# Refining a nanobody against a bacterial KTSC domain

The surface this nanobody covers is a short, mostly helical stretch of a bacterial KTSC domain-containing protein. It offers a tyrosine, two adjacent cysteines and several polar and charged side chains.

Target sequence: MERYKNTGGNSGISFFETGTDYILVKFSDTARPYKYSYQKAGCCHVEKMKALARKGSGLNTYINQYVKDLYD

Starting nanobody: QVQLQESGGGLVQPGGSLRLSCAASGRTISNHNMSWFRQAPGKEREFVAVAAKGGGSKFYADSVQGRFTVSRDDAKNTVYLQMNSLKPEDTAVYYCAIEIRLPTGGYRLYWGQGTQVTVSS

Predicted structure:
């Protein structure tokens, strides 16, 4: 997994991993990563999440606002 | 049933430009996110750009940000991809896709047949 930069300094996300149609997000306080897939969350959300993950800021906020329960 | 037909691909030199079109039939695109993907030889299909429904956000893969522009004309039921400053790495079959919400929840992408873009000196 790739380390999440957390440039905002207040994110609960440690790592992420991208695949063709998904992103895995590892939250700091959980044991397992969460998978957000095209089939569950939709392509638009998943691709926005990938970009936020690579940017290193805004991902946790985005998840909470738009995809909170849309993991596999 | 929805059908998507891409056009505008071809052979172009590095630094050149192409404009792809995707004409939809069987369904209006106005209420759907529309996207472009590409598949290079020996690679998995990858996301390029999305034009969100309702005049919403446009979004790009990092590798094309600043060089490609996605647009949509809902009145013509058509989506476009303007590709500038093309590189050999952009060589791929480009696919248009429509995202449709399933009645049972979740989403499905429906694909066009693709158009070949080749960037070669």
């Amino acid at each position: 997994m790739e380390r999440y930069k957390n440039t905002g300094g207040n994110s609960g996300i440690s790592f992420f991993e991208t695949g063709t149609d998904y992103i895995l997000v590892k939250f700091s306080d959980t044991a397992r990563p969460y998978k957000y897939s095209y089939q569950k969350a939709g392509c638009c959300h998943v691709e926005k999440m990938k970009a936020l993950a690579r940017k290193g800021s805004g991902l946790n906020t985005y998840i909470n606002q738009y995809v909170k329960d849309l993991y596999d | 049933q929805v059908q998507l037909q891409e056009s505008g691909g071809g052979l172009v030199q590095p630094g050149g430009s192409l404009r792809l079109s995707c004409a939809a039939s069987g369904r209006t695109i106005s209420n759907h996110n529309m996207s472009w993907f590409r598949q290079a030889p020996g690679k998995e299909r990858e996301f390029v750009a999305v034009a969100a429904k309702g005049g919403g956000s446009k979004f790009y893969a990092d590798s094309v940000q600043g060089r490609f522009t996605v647009s949509r004309d809902d009145a013509k039921n058509t989506v476009y991809l303007q590709m500038n400053s093309l590189k050999p790495e952009d060589t791929a079959v480009y696919y248009c896709a429509i995202e449709i919400r399933l009645p049972t929840g979740g989403y499905r992408l429906y694909w066009g047949q693709g158009t070949q873009v080749t960037v070669s000196s």

Residues are numbered sequentially along each chain, not by an antibody scheme. The nanobody's CDR3 lies along target residues Tyr38 to Cys43, its CDR2 meets Cys44, Glu47, Lys48 and Ala51, and its framework adds contacts that include a hydrogen bond to Thr20 in a target loop.

All structures and outcomes here come from computation, with no assay behind them. Each step makes one mutation in the nanobody and compares it with the baseline, the best design so far.

## 1. Leu109 to Ile

Here's what Leu109 to Ile does to this binder: it raises predicted affinity. Both side chains rest against the target's Tyr38 and Cys43 from this CDR3 position. Isoleucine branches closer to the backbone and may fit a little differently, but the unchanged contacts do not explain the gain. Ile109 joins the baseline.

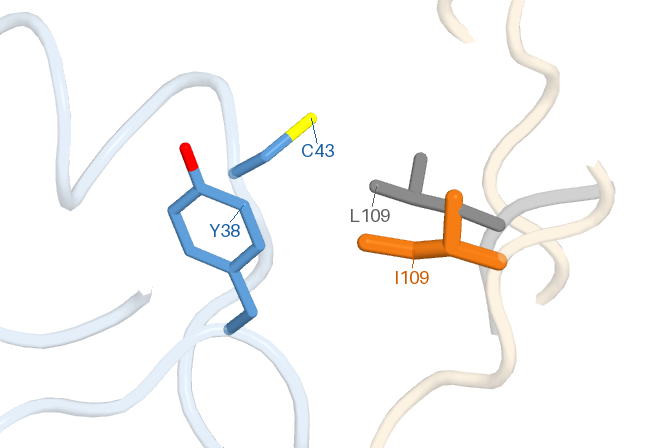
Leu109 (gray) to Ile (orange), with the target's Tyr38 and Cys43 in blue. Only one of the repeated predictions is pictured each time, with dashes for its possible hydrogen bonds; the text goes by what most predictions agree on, which may be fewer bonds.

## 2. Glu99 to Leu

The Glu99 to Leu variant is predicted to be far less able to bind the target. In CDR3, Glu99 lies against the target's Gly42 and hydrogen-bonds to the backbone of Cys43. With leucine, the complex cannot be modelled reliably. A hydrocarbon side chain cannot make that bond, which is a likely cause. Glu99 stays.

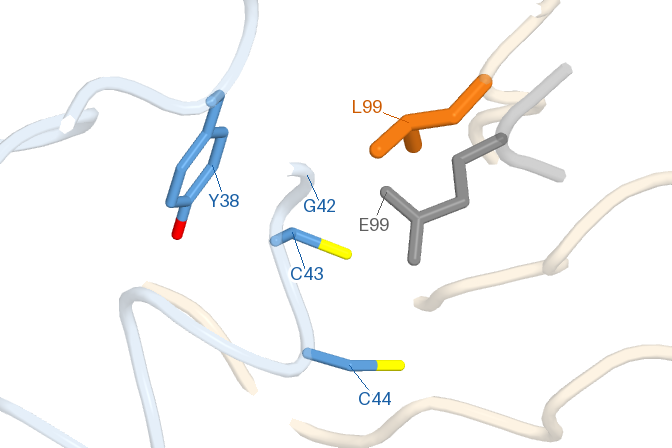
Glu99 to Leu, with target residues Tyr38, Gly42, Cys43 and Cys44.

## 3. Asn33 to Leu

Introducing Asn33 to Leu decreases the binder's computed affinity. This CDR1 residue only grazes the target's Cys44 in either form, and the binder's Glu99 picks up a contact with Cys43, so the contacts offer no clear reason for the drop. Leucine may give up a useful polar group without finding much to bury itself against. Asn33 is kept.

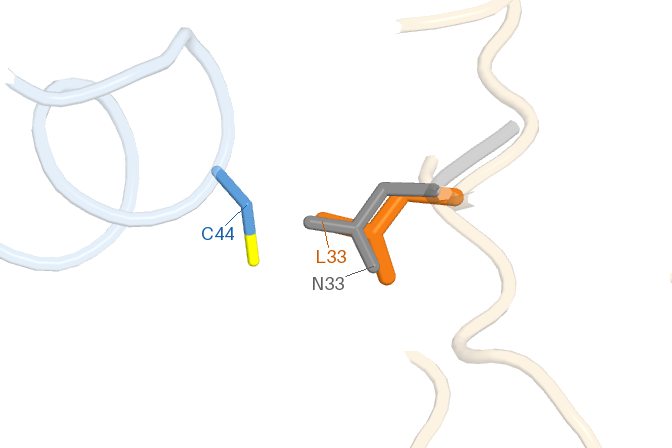
Asn33 to Leu, beside the target's Cys44.

## 4. Phe59 to Tyr

Carrying Phe59 to Tyr, the binder is expected to attach less firmly. Phe59, in CDR2, lies across Glu47, Lys48 and Ala51 of the target helix. Tyrosine keeps Lys48 but trades the other two for Cys44, and the binder's Phe37 loses touch with Cys43. The added hydroxyl may be shifting the ring out of a comfortable position. Phe59 remains.

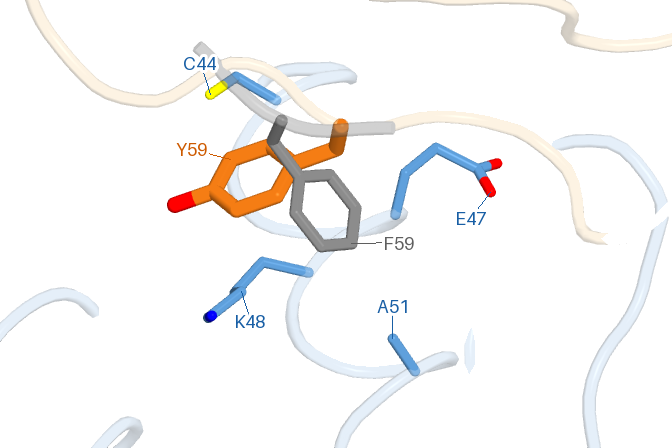
Phe59 to Tyr, with the target's Cys44, Glu47, Lys48 and Ala51.

## 5. Tyr107 to Arg

The Tyr107 to Arg variant loses a great deal of predicted affinity. Tyr107, in CDR3, forms a backbone-to-backbone hydrogen bond with the target's Gln39 and covers Lys40, Ala41 and Gly42. Arginine yields no trustworthy arrangement of the two proteins. A long, flexible chain is probably a poor substitute for the ring, and its positive charge may be unwelcome near Lys40. The baseline keeps Tyr107.

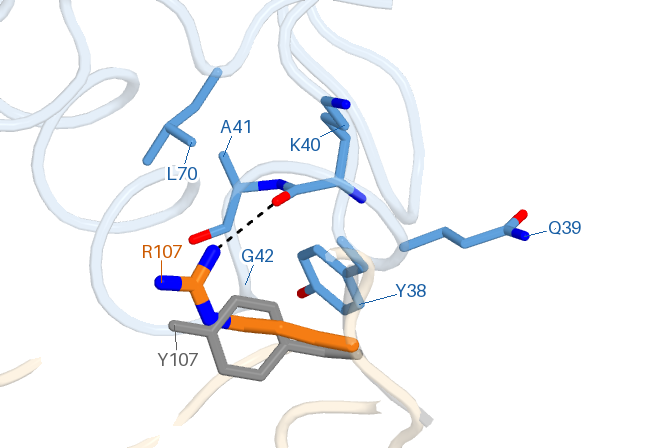
Tyr107 to Arg, with the target stretch from Tyr38 to Gly42.

## 6. Ile109 to Tyr

By the model's reckoning, the Ile109 to Tyr variant is about as good a binder as the baseline. Tyrosine still contacts the target's Tyr38 and Cys43 and adds a hydrogen bond to the Cys43 backbone. Meanwhile, the binder's Glu99 loses its contact with Gly42, so gain and loss may cancel. There appears to be room for a ring here, but Ile109 stays.

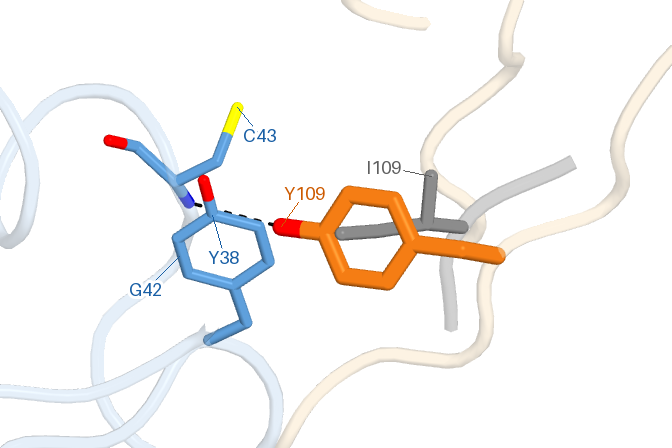
Ile109 to Tyr, near the target's Tyr38, Gly42 and Cys43.

## 7. Glu99 to Tyr

Here's what Glu99 to Tyr does: it sharply lowers predicted affinity. As with leucine, the contacts to the target's Gly42 and Cys43 give way to an uncertain complex. Tyrosine can form hydrogen bonds, but it is bulky and uncharged. Together, the two results suggest that glutamate's carboxylate and slender shape suit this piece of target backbone. Glu99 is retained.

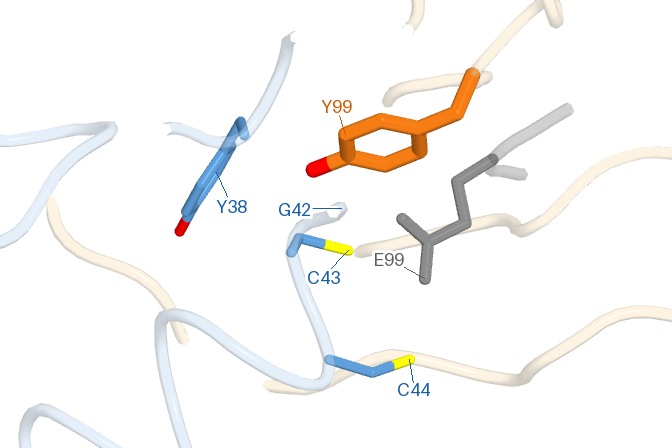
Glu99 to Tyr, with target residues Tyr38, Gly42, Cys43 and Cys44.

## 8. Ala52 to Tyr

The Ala52 to Tyr variant is predicted to be far better able to bind the target. Alanine at this CDR2 position makes no consistent contact, and tyrosine only brushes the target's Cys44. Elsewhere, the binder's Phe37 takes over from Phe59 in contacting the target's Glu47, and Glu99 now lies against Cys43.

So light a touch hardly explains so large a gain. The ring may act indirectly, by supporting neighboring loops or adjusting how the nanobody sits. Tyr52 enters the baseline alongside Ile109.

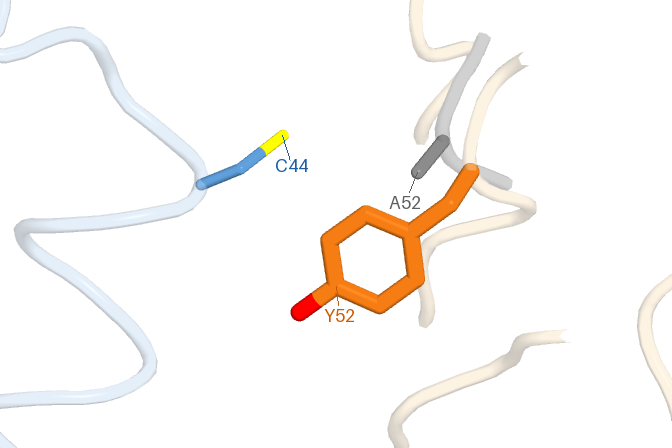
Ala52 to Tyr, beside the target's Cys44.

## 9. Gly106 to Asp

Introducing Gly106 to Asp leaves computed affinity about unchanged. This CDR3 glycine skims the target's Gln39 and Lys40. Aspartate presses against both, with a hydrogen bond to Gln39 and a salt bridge to Lys40. The binder's Tyr107 also reaches Lys40, while Phe37 loses the target's Glu47. Polar groups must shed water to pair up, which may be why the new bonds bring no net benefit. Gly106 stays.

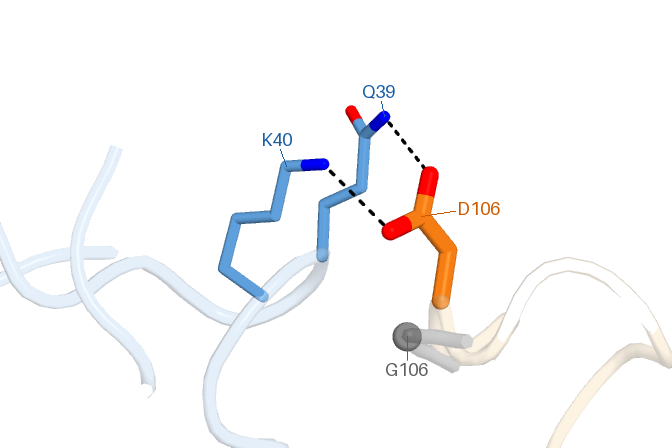
Gly106 to Asp, with the target's Gln39 and Lys40.

## 10. Ser35 to Gly

Carrying Ser35 to Gly, the binder is expected to attach about as firmly as before. Ser35, in CDR1, is in faint contact with the target's Cys43 and Cys44, and glycine makes no lasting contact. The target's Glu47 passes from the binder's Phe37 back to Phe59, and Ile109 slips off the target's Tyr38. The serine hydroxyl seems to contribute little. The baseline is unchanged.

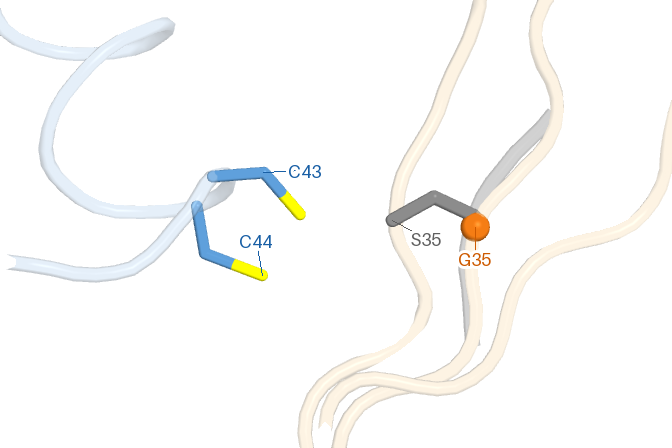
Ser35 to Gly, near the target's Cys43 and Cys44.

## 11. Tyr107 to Gly

The Tyr107 to Gly variant loses much of its predicted affinity, and its placement on the target becomes uncertain. In principle, glycine could still make the backbone hydrogen bond to the target's Gln39. However, it has no side chain to cover Ala41 and Gly42, and it probably loosens CDR3 as well. Tyr107 remains.

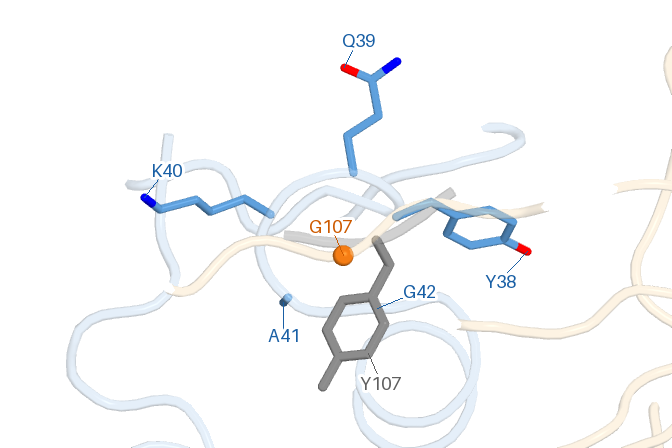
Tyr107 to Gly, with target residues Tyr38 through Gly42.

## 12. Tyr107 to Ile

By the model's reckoning, the Tyr107 to Ile variant is a far weaker binder than the baseline. Isoleucine preserves the backbone bond to the target's Gln39 and the contact with Gly42, but loses Ala41. The binder's Tyr52 settles against Cys44 without making up the difference. The backbone bond and a hydrophobic side chain thus seem insufficient, and a flat ring may fit these small target residues better than a branched chain. Tyr107 is kept.

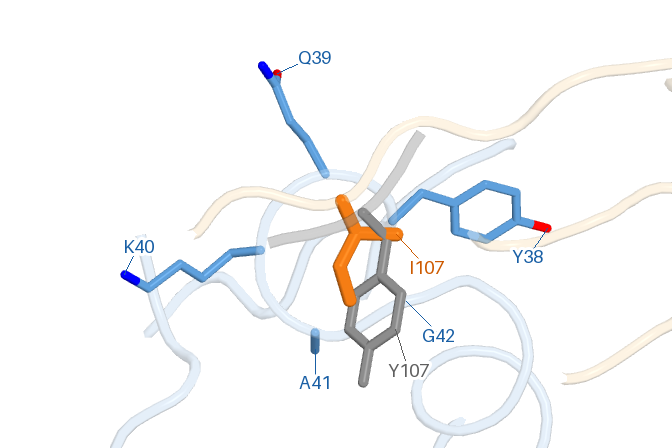
Tyr107 to Ile, alongside the target's Gln39, Lys40, Ala41 and Gly42.

## 13. Ser35 to Tyr

Here's what Ser35 to Tyr does: it lowers predicted affinity by a wide margin. Serine just reaches the target's Cys43 and Cys44, whereas tyrosine leaves no dependable model of the complex. Since glycine is tolerated, losing the serine is unlikely to be the problem. More probably, the ring is too large for the space facing the cysteines. The mutation is dropped.

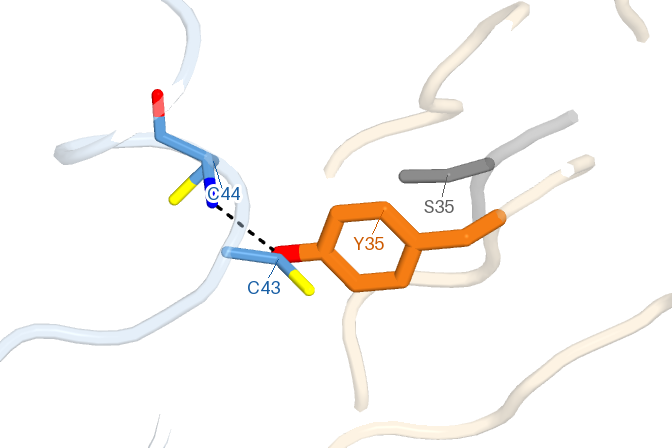
Ser35 to Tyr, with the target's Cys43 and Cys44.

## 14. Phe59 to Trp

The Phe59 to Trp variant is predicted to be about as able to bind as the baseline. Tryptophan keeps phenylalanine's contacts with the target's Lys48 and Ala51 and extends to Glu47. Size alone therefore seems an unlikely explanation for the tyrosine result in step 4, although the baseline has changed since then. Both tolerated rings keep contact with Ala51, which tyrosine loses. Phe59 stays.

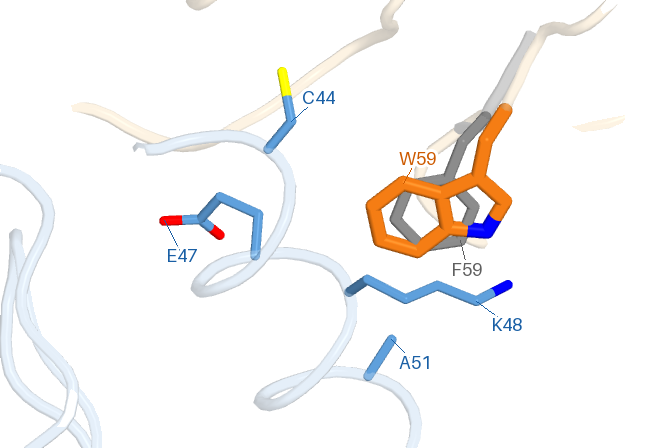
Phe59 to Trp, with the target's Cys44, Glu47, Lys48 and Ala51.

## 15. Val50 to Leu

Introducing Val50 to Leu decreases computed affinity. Both residues sit against the target's Cys44 from CDR2, and the binder's Phe59 even regains Glu47, so no lost contact accounts for the result. Valine may already fill this space, leaving the longer leucine crowded. Val50 is retained.

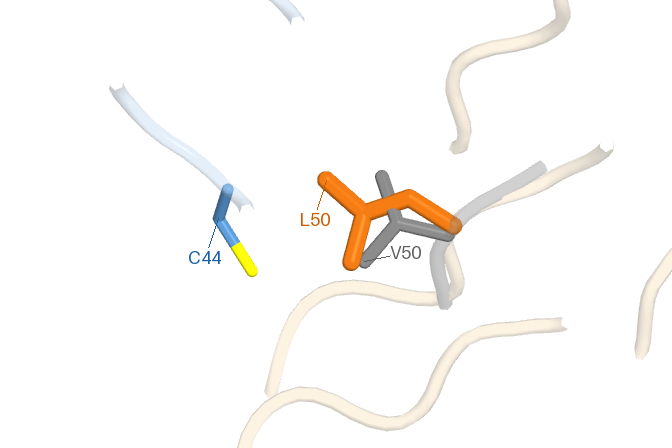
Val50 to Leu, against the target's Cys44.

## 16. Ser35 to Pro

Carrying Ser35 to Pro, the binder is expected to attach more firmly. Serine's faint touch on the two target cysteines becomes a definite contact with Cys44, though the binder's Glu99 no longer presses on Cys43. Proline's compact, nonpolar ring plausibly fills a gap that glycine leaves empty and tyrosine overfills, and it may also stiffen the backbone. Pro35 joins Ile109 and Tyr52 in the baseline.

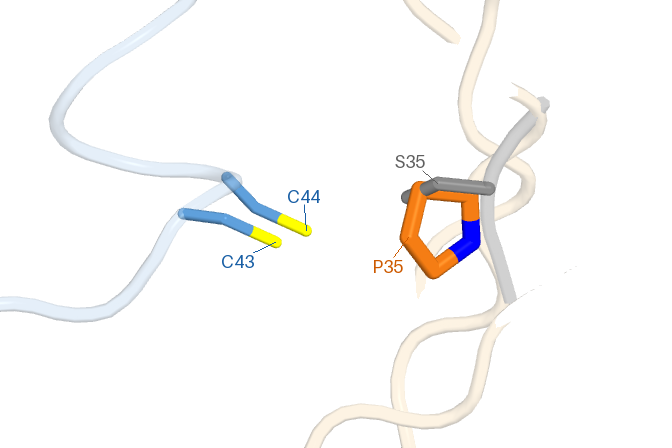
Ser35 to Pro, beside the target's Cys43 and Cys44.

## 17. Thr104 to Arg

The Thr104 to Arg variant roughly keeps its predicted affinity. Neither side chain at this CDR3 position has a persistent contact with the target. The added length and charge probably end up in solvent, where they matter little. Thr104 stays.

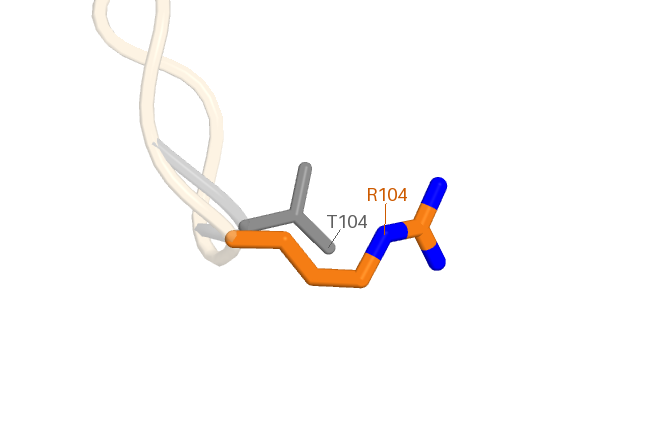
Thr104 to Arg, with no target residue close enough to be drawn.

## 18. Tyr107 to His

By the model's reckoning, the Tyr107 to His variant is about as good a binder as the baseline. Histidine keeps the backbone bond to the target's Gln39 and still covers Ala41 and Gly42. It no longer rests against Lys40, but hydrogen-bonds to the backbone of both Lys40 and Gly42. Set beside arginine, glycine and isoleucine, this supports a preference for a flat aromatic ring. With no clear gain, Tyr107 remains.

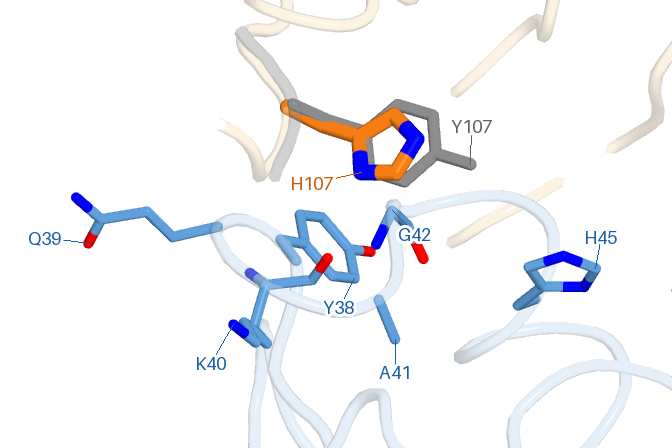
Tyr107 to His, with target residues Tyr38 through Gly42 and His45.

## The resulting design

The best design carries Ser35 to Pro, Ala52 to Tyr and Leu109 to Ile. It is predicted to bind far better than the starting nanobody, and its interface is modelled with confidence.

Final sequence: QVQLQESGGGLVQPGGSLRLSCAASGRTISNHNMPWFRQAPGKEREFVAVAYKGGGSKFYADSVQGRFTVSRDDAKNTVYLQMNSLKPEDTAVYYCAIEIRLPTGGYRIYWGQGTQVTVSS

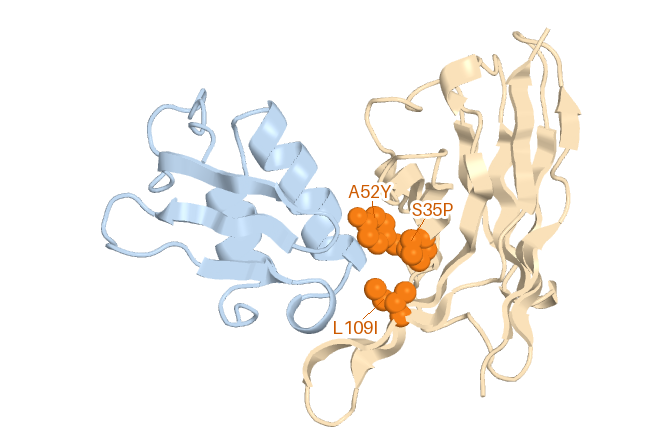
The final complex, with the target in pale blue, the binder in pale orange and the side chains that differ from the start as orange spheres.

## What this target wants from a binder

The predictions favor two anchors in CDR3. One is Glu99, which in the final model hydrogen-bonds to the backbone of the target's Cys43 and Cys44. The other is an aromatic ring at position 107, tyrosine or histidine, lying over the target's Ala41 and Gly42 while its backbone pairs with Gln39.

Around the target's Cys44, they favor the binder's compact Asn33, Pro35 and Val50. Tyrosine is strongly preferred to alanine at nearby position 52, though it makes little direct contact. Isoleucine or tyrosine at 109 suits the target's Tyr38 and Cys43, and phenylalanine or tryptophan at 59 suits Lys48 and Ala51. The framework's Phe37, Glu44 and Phe47 complete the interface but are untested.

The predictions argue most strongly against leucine or tyrosine at binder position 99, arginine, glycine or isoleucine at 107, and tyrosine at 35. They also disfavor leucine at 33 or 50 and tyrosine at 59. Added charge at 104 or 106 brings no predicted benefit, even where it forms a salt bridge.